User: The target is an archaeal DNA-binding protein: MRSLVARDIKQRSVIIDTNALMIPCQFGVDVFSELKEMGYNKFLVPEEVVKELNKLYVHAKGKDKTAASIALSLLDRCDIVEAEGNPDDVIIKIAEERGAAVVTNDIELKRRLKEKKITTVYLRQKKRLIVG

The starting antibody Fv, numbered sequentially along each chain (H: heavy, L: light, target residues unprefixed), is: VH: EVQLVESGGGLVQPGGSLRLSCAASGFTFSDYAMNWVRQAPGKGLEWVGQIQSKALLYTTHYAESVKGRFTISRDDSKNSLYLQMNSLKTEDTAVYYCARIDRFEFSLDYWGQGTTVTVSS VL: DIVMTQTPLSLSVTPGQPASISCKSSQSLSSPVLLSFLNWVLQKPGQSPQRLIYEVSKRASGVPDRFSGSGSGTDFTLKISRVEAEDVGVYYCMQTMLIHTFGQGTKLEIK

The two are predicted to dock like this:
């Protein structure tokens, strides 16, 4: 995974937020494997998502705490990107700067991303990811 | 060669304080979460706490038995992990190990040799 | 919060004989992202603990292939196909899914 043939690899980045990191435990969907099958090989996470997951872990109980803990473990597969400001604005800014797709089921964020011609990936019927 | 060396153990009275250190070498210390694990005489292993890497904002977590009394910190410029232990109880008597968690295997892959803390009147 | 329960707590084995240690978790340790958070740690007499098996069944570097791990969900097993004198020690299962907890340990002795 870490050692790829340069001529056959294009850096294809995708932004993953708190909700997307929670999908594997909440819905039984292997988000990372599906993203890799779509050709994404670099997973970007805004720093604010790390803060949100830590808060969720501290305050949650039961299955939500477990989901947050697993999500925190998955961050080791990701690149943490520094950014400040409104979460949706930060996601759009990073997507534009890095040429990255965005994983989201948020209807309003999807609308804003489409206006800027940024590729979206979303979870269809709680079963699998679809490029939108 | 990955090495972890604990120090600072000793004899202390109940209610006292003690600070343990763990010197790390042979890897990029700032990239790894670090853990404290202890073992009371004749007993099994007990996780004490963890401090995350720089990338994960140095977030700390503690076992309930030590929460509020123990503080984990690190100094990446010195490749050092610390455990500040306050309000010590006889139940805290143990060998204390530092351990590194592997980023991709989610396991404690390297352990130090341990340092002994005895809390006794 | 995840309780790890090992059986037996003590095991006395004639050299060359197999050994089997059970570990049960209070919550499933399997995940949809193909990660399993079950590990085995060995502490030999007078030594620090050392990693033995990670991700249920993967042997750490230098661990002989007579050690094998298996299981899923809440039920896990460590097997030693032919116990040798150097295998003496205490074996712990450990979960890393919800921070970390250890089982009580299983002491392996040679008859």
């Amino acid at each position: 995974m870490r050692s790829l043939v340069a001529r056959d690899i294009k850096q294809r980045s995708v932004i993953i937020d708190t909700n997307a990191l929670m999908i594997p435990c909440q819905f039984g969907v292997d988000v990372f494997s599906e993203l890799k099958e779509m050709g994404y090989n670099k997973f970007l996470v805004p720093e604010e998502v790390v803060k949100e997951l830590n808060k969720l872990y501290v305050h949650a109980k039961g299955k939500d705490k477990t989901a947050a803990s697993i999500a925190l473990s998955l961050l080791d597969r990701c690149d943490i990107v520094e950014a400040e400001g409104n979460p949706d604005d930060v996601i759009i800014k990073i997507a534009e700067e890095r040429g990255a797709a965005v994983v989201t089921n948020d209807i309003e964020l999807k609308r804003r991303l489409k206006e800027k011609k940024i590729t979206t990936v979303y979870l269809r019927q709680k079963k699998r990811l679809i490029v939108g | 060669e990955v090495q972890l060396v604990e120090s600072g153990g000793g004899l202390v009275q109940p209610g006292g304080s003690l600070r343990l250190s763990c010197a790390a070498s042979g890897f990029t210390f700032s990239d790894y979460a670090m853990n404290w694990v202890r073992q009371a005489p004749g007993k099994g292993l007990e996780w004490v706490g963890q401090i995350q890497s720089k990338a994960l904002l140095y977030t700390t977590h503690y076992a309930e038995s030590v929460k509020g009394r123990f503080t984990i910190s690190r100094d990446d410029s010195k490749n050092s992990l610390y455990l500040q232990m306050n309000s010590l109880k006889t139940e805290d008597t143990a060998v204390y190990y530092c351990a590194r968690i592997d980023r991709f295997e989610f396991s404690l892959d390297y352990w130090g040799q341990g340092t002994t803390v005895t809390v006794s009147s | 919060d995840i309780v790890m329960t090992q059986t037996p707590l003590s095991l006395s084995v004639t050299p060359g004989q197999p050994a089997s240690i059970s570990c049960k978790s209070s919550q499933s340790l399997s995940s949809p992202v193909l990660l399993s958070f079950l590990n085995w740690v060995l502490q030999k007499p007078g030594q620090s603990p050392q990693r033995l098996i990670y991700e249920v069944s993967k042997r750490a570097s230098g661990v002989p292939d007579r050690f094998s791990g298996s299981g899923s969900g809440t039920d896990f097993t460590l097997k030693i196909s032919r116990v040798e004198a150097e295998d003496v020690g205490v074996y712990y299962c450990m979960q890393t899914m919800l921070i970390h907890t250890f089982g009580q340990g299983t002491k392996l002795e040679i008859k």

Advisor: All structures and binding effects here are model predictions, not experimental findings.

User: L:L34 has no stable contact, L:L35 grazes L74 and R77, and L:M97 rests against T66 and I70 while its backbone hydrogen-bonds to S69. Should L:L34I, L:L35I and L:M97P go into affinity maturation together?

Advisor: No; they are predicted to undermine binding severely, so the starting design remains our reference. No reliable pose emerges. Proline may distort the backbone that meets S69, but the changes cannot be judged separately.

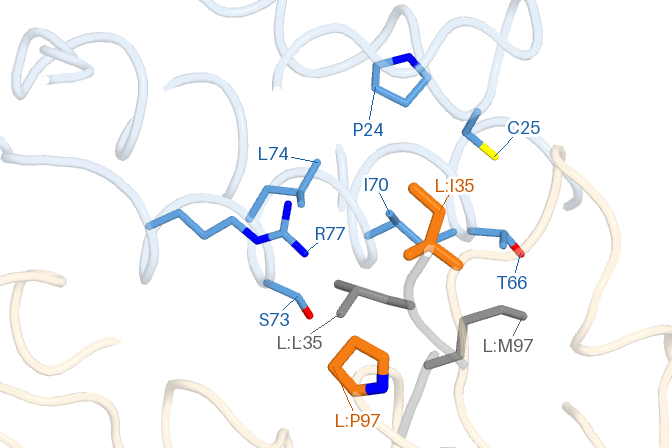
L:M97P and L:L35I are overlaid on the earlier pose near T66, I70 and L74, with old side chains gray, new ones orange and target residues blue. Each close-up shows one of several predicted models, with close polar atoms joined by dashes; the text goes by what most predictions agree on, which may be fewer bonds.

User: L:I99, in CDR-L3, leans on Y57. Would L:I99V bind any differently?

Advisor: Yes, more weakly in the prediction. Its pose is uncertain, but the shorter valine may cover the tyrosine ring less well.

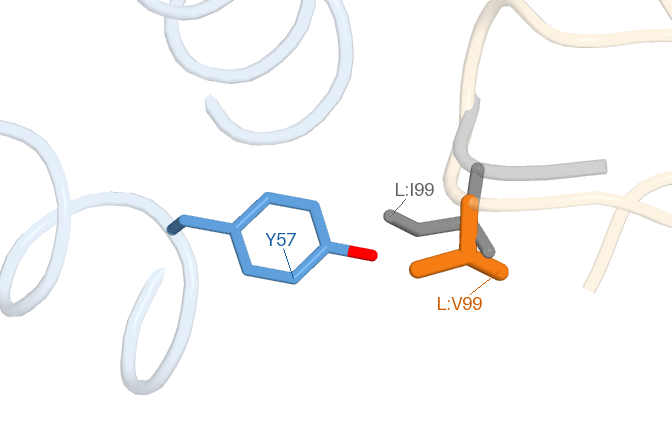
L:I99V is shown with Y57.

User: L:P32, in CDR-L1, sits against P24 and G28. How would L:P32L affect engagement?

Advisor: Modelled engagement is essentially unchanged, and the reference stays. Leucine makes no lasting contact, suggesting that the proline's contacts contribute little.

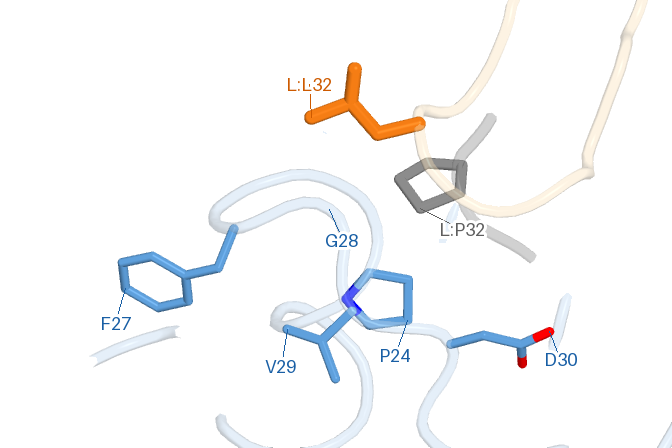
L:P32L is shown with P24, G28 and D30.

User: L:L98 lies against Y57 and K65. Should L:L98F go forward?

Advisor: No; predicted binding falls sharply. There is no dependable pose to inspect, though a rigid aromatic ring may be too bulky for leucine's space.

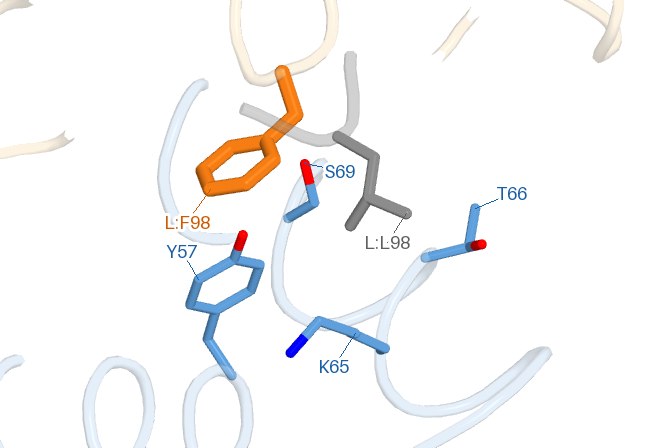
L:L98F appears with Y57, K65 and S69.

User: H:F104, in CDR-H3, only brushes D76. Would H:F104Q make any difference?

Advisor: Yes, it is expected to bind more strongly and becomes the reference. Glutamine also just brushes D76, so contacts do not explain the gain. A polar side chain may suit these charged surroundings better.

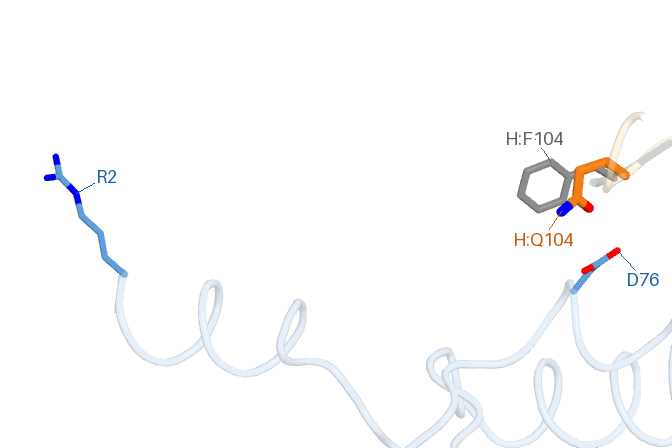
H:F104Q appears with R2 and D76.

User: In this reference, L:L35 has no persistent contact. What would L:L35W do to engagement?

Advisor: Computed engagement stays about level, so leucine remains. Tryptophan finds no steady partner either. Elsewhere, L:L98 gains packing with S69 and L72 and a backbone hydrogen bond to S73, while H:R103, H:F106 and L:M97 lose packing with D76, S73 and T66, respectively. These shifts may cancel out.

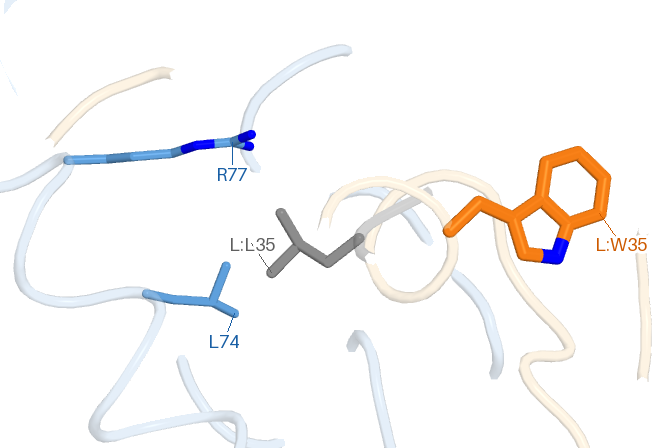
L:L35W is drawn with L74 and R77.

User: H:Q52, in CDR-H2, has no regular partner on the target. Should H:Q52R enter affinity maturation?

Advisor: Yes; it greatly boosts predicted binding and becomes the reference. Arginine forms a salt bridge with D76 and a hydrogen bond to the L72 backbone, probably because it adds both reach and positive charge. H:R103 gains hydrogen bonds to the D76 and C78 backbones, and the H:Q104 backbone bonds to R77. Together these appear to outweigh packing lost at N54, T66 and I70.

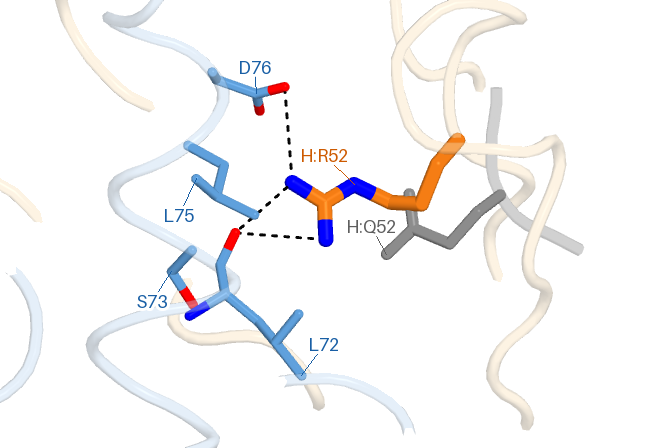
H:Q52R is drawn with L72, S73, L75 and D76.

User: With that backbone bond from H:Q104 to R77 in place, would reverting through H:Q104F alter binding?

Advisor: Yes, modelled binding is weaker, so glutamine stays. Phenylalanine keeps the bond and even adds packing against R77. Contacts again fail to explain the preference, but it holds in both backgrounds.

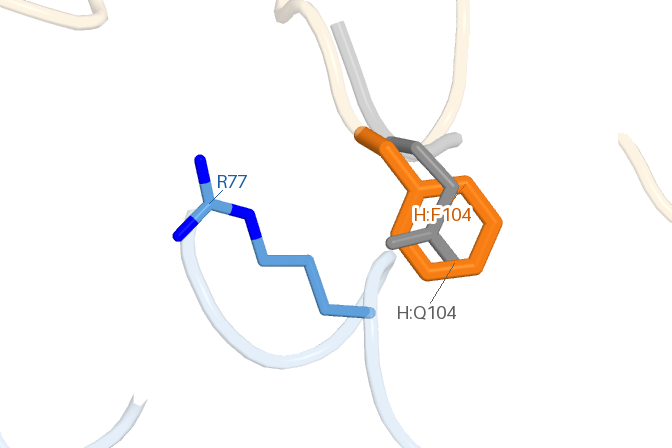
H:Q104F is shown with R77.

User: H:L57 nestles against E47, V50 and K51, H:Q104 bonds to R77, and L:I99 now only skims Y57. How would combining H:L57R, H:Q104I and L:I99V affect engagement?

Advisor: It weakens predicted engagement greatly, and the reference stands. Arginine trades its predecessor's packing for a salt bridge with E47, isoleucine loses the R77 bond, and valine merely skims Y57 and S69. The new bridge may not repay those losses, though no single change can be blamed.

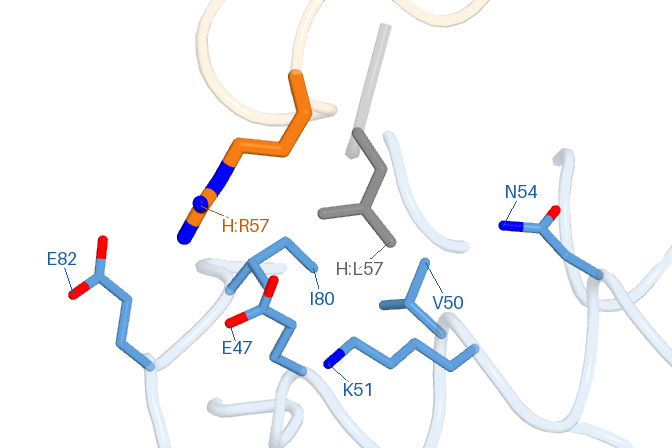
H:L57R appears with E47, V50 and K51.

User: H:R52 bonds to L72 and D76, and H:F106 rests on L74 and R77. L:L98 contacts Y57, S69 and L72, with a backbone bond to S73. Should H:R52G, H:F106L and L:L98F advance together?

Advisor: No; computed binding is far poorer, with no trustworthy pose. Glycine cannot make arginine's salt bridge, and L:L98F fares badly alone, so both plausibly contribute.

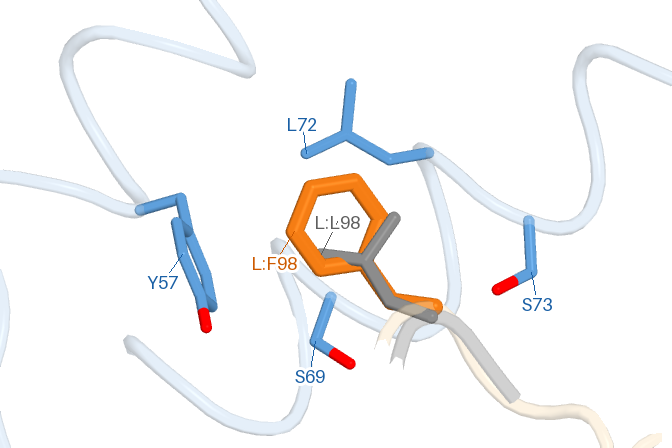
L:L98F is drawn with Y57, S69, L72 and S73.

User: H:I101 grazes D76, H:F106 covers L74 and R77, and L:M97 meets I70. Would a variant with H:I101F, H:F106L and L:M97I bind differently?

Advisor: Yes, more weakly by prediction, so none is kept. H:F101 presses against D76 and L:I97 still meets I70, but H:L106 hardly reaches D76 and R77, and H:Q104 loses its R77 bond. Reduced contact around R77 may be the cost of this combination.

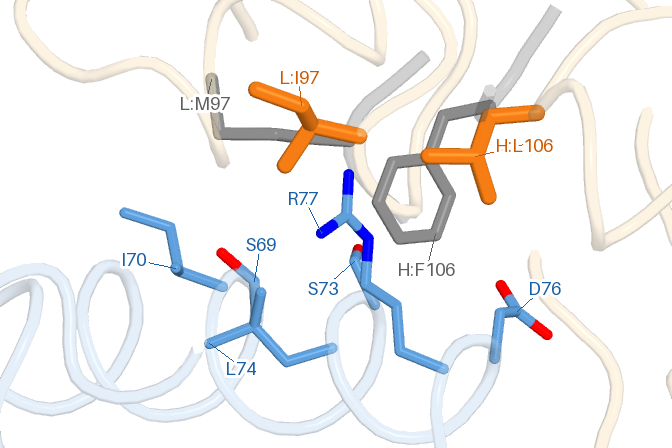
H:F106L and L:M97I are shown with I70, L74, D76 and R77.

User: L:S31 lightly touches G28. How would L:S31T change engagement?

Advisor: It leaves expected engagement about the same, and serine stays. Threonine sits more snugly against G28, but one extra methyl group beside this target loop apparently adds little.

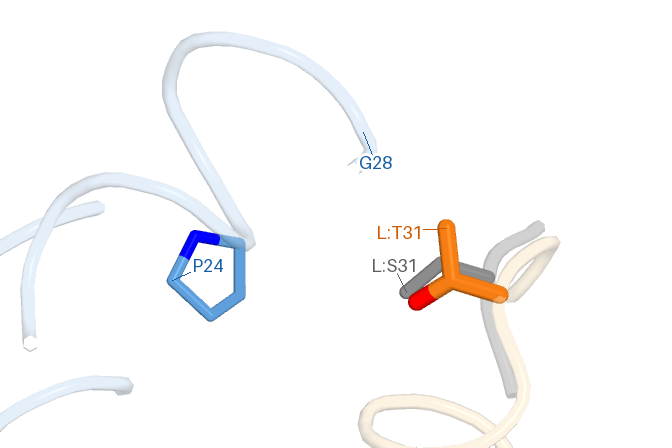
L:S31T appears with P24 and G28.

User: H:S53 lacks a stable contact, L:Q27 brushes T66, and L:V33 lies against P24 and L74 with a backbone bond to D30. Should H:S53R, L:Q27S and L:V33I go into affinity maturation?

Advisor: Yes; together they improve predicted binding and form the new reference. H:R53 adds a salt bridge with D76 and hydrogen bonds to the L75 and C78 backbones. L:S27 has no steady contact, while L:I33 fits against P24, D30 and L74 without the backbone bond. Arginine suits the exposed carbonyls at a helix end and could explain the gain, but its effect is not isolated.

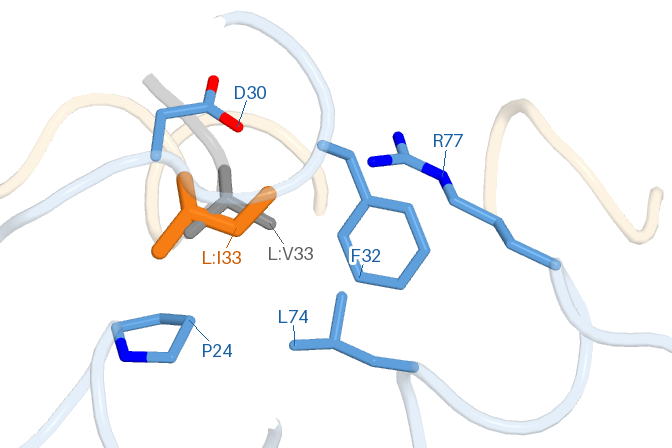
L:V33I is drawn with P24, D30 and L74.

User: H:R53 holds those bonds, H:I101 grazes D76, and H:F106 spans S73, L74 and R77. Would H:R53Y, H:I101M and H:F106R together alter binding?

Advisor: No, modelled binding is essentially the same, so the reference holds. H:Y53 hydrogen-bonds to D76, H:M101 grazes it, and H:R106 lies against S73 and D76, forming a salt bridge with the latter. H:Q104 loses its R77 bond. Relocating a positive charge near D76 may offset the lost contacts.

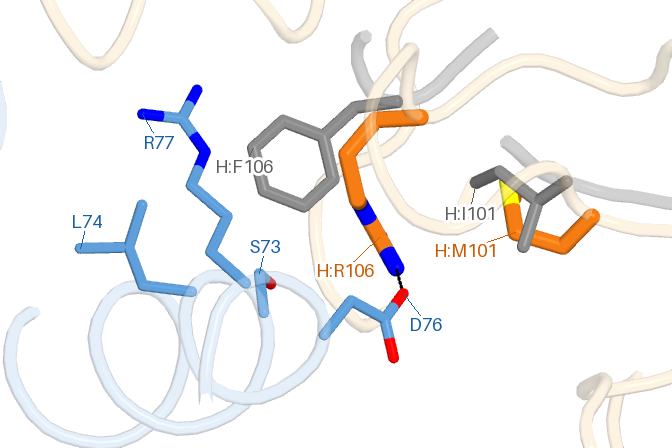
H:F106R and H:I101M appear with S73, L74, D76 and R77.

User: Which design comes out best overall?

Advisor: The one carrying H:Q52R, H:S53R, H:F104Q, L:Q27S and L:V33I, which has a confidently modelled interface and is predicted to bind far better than the start: VH: EVQLVESGGGLVQPGGSLRLSCAASGFTFSDYAMNWVRQAPGKGLEWVGQIRRKALLYTTHYAESVKGRFTISRDDSKNSLYLQMNSLKTEDTAVYYCARIDRQEFSLDYWGQGTTVTVSS VL: DIVMTQTPLSLSVTPGQPASISCKSSSSLSSPILLSFLNWVLQKPGQSPQRLIYEVSKRASGVPDRFSGSGSGTDFTLKISRVEAEDVGVYYCMQTMLIHTFGQGTKLEIK

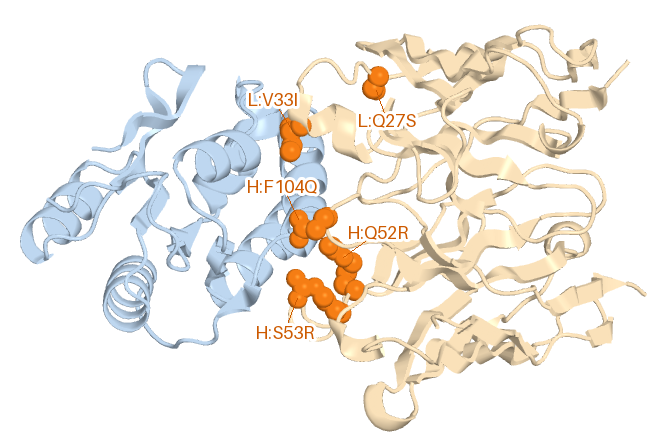
The final complex shows the target in pale blue and the binder in pale orange, with side chains that differ from the start as orange spheres.

User: What does this target want from a binder?

Advisor: The predictions favor positive charge and hydrogen-bond donors at the helix end around D76. H:R52 has the clearest support, joined by H:R53 and H:R103. Neighboring R77 takes a salt bridge from L:E55 and hydrogen bonds from L:S36 and the backbone of H:Q104, where glutamine is preferred to phenylalanine.

Around this polar center, they favor fitted hydrophobic side chains: H:L56 and H:L57 against V50, H:F106 and L:I33 against L74, L:M97 against I70, and L:L98 between Y57 and L72.

They argue against enlarging L:L98 to phenylalanine or shortening L:I99 to valine. L:M97P, H:L57R, H:R52G and H:F106L are suspect too, although they appear only in combinations. Extra bulk at L:S31, L:P32 or L:L35 brings no clear predicted benefit.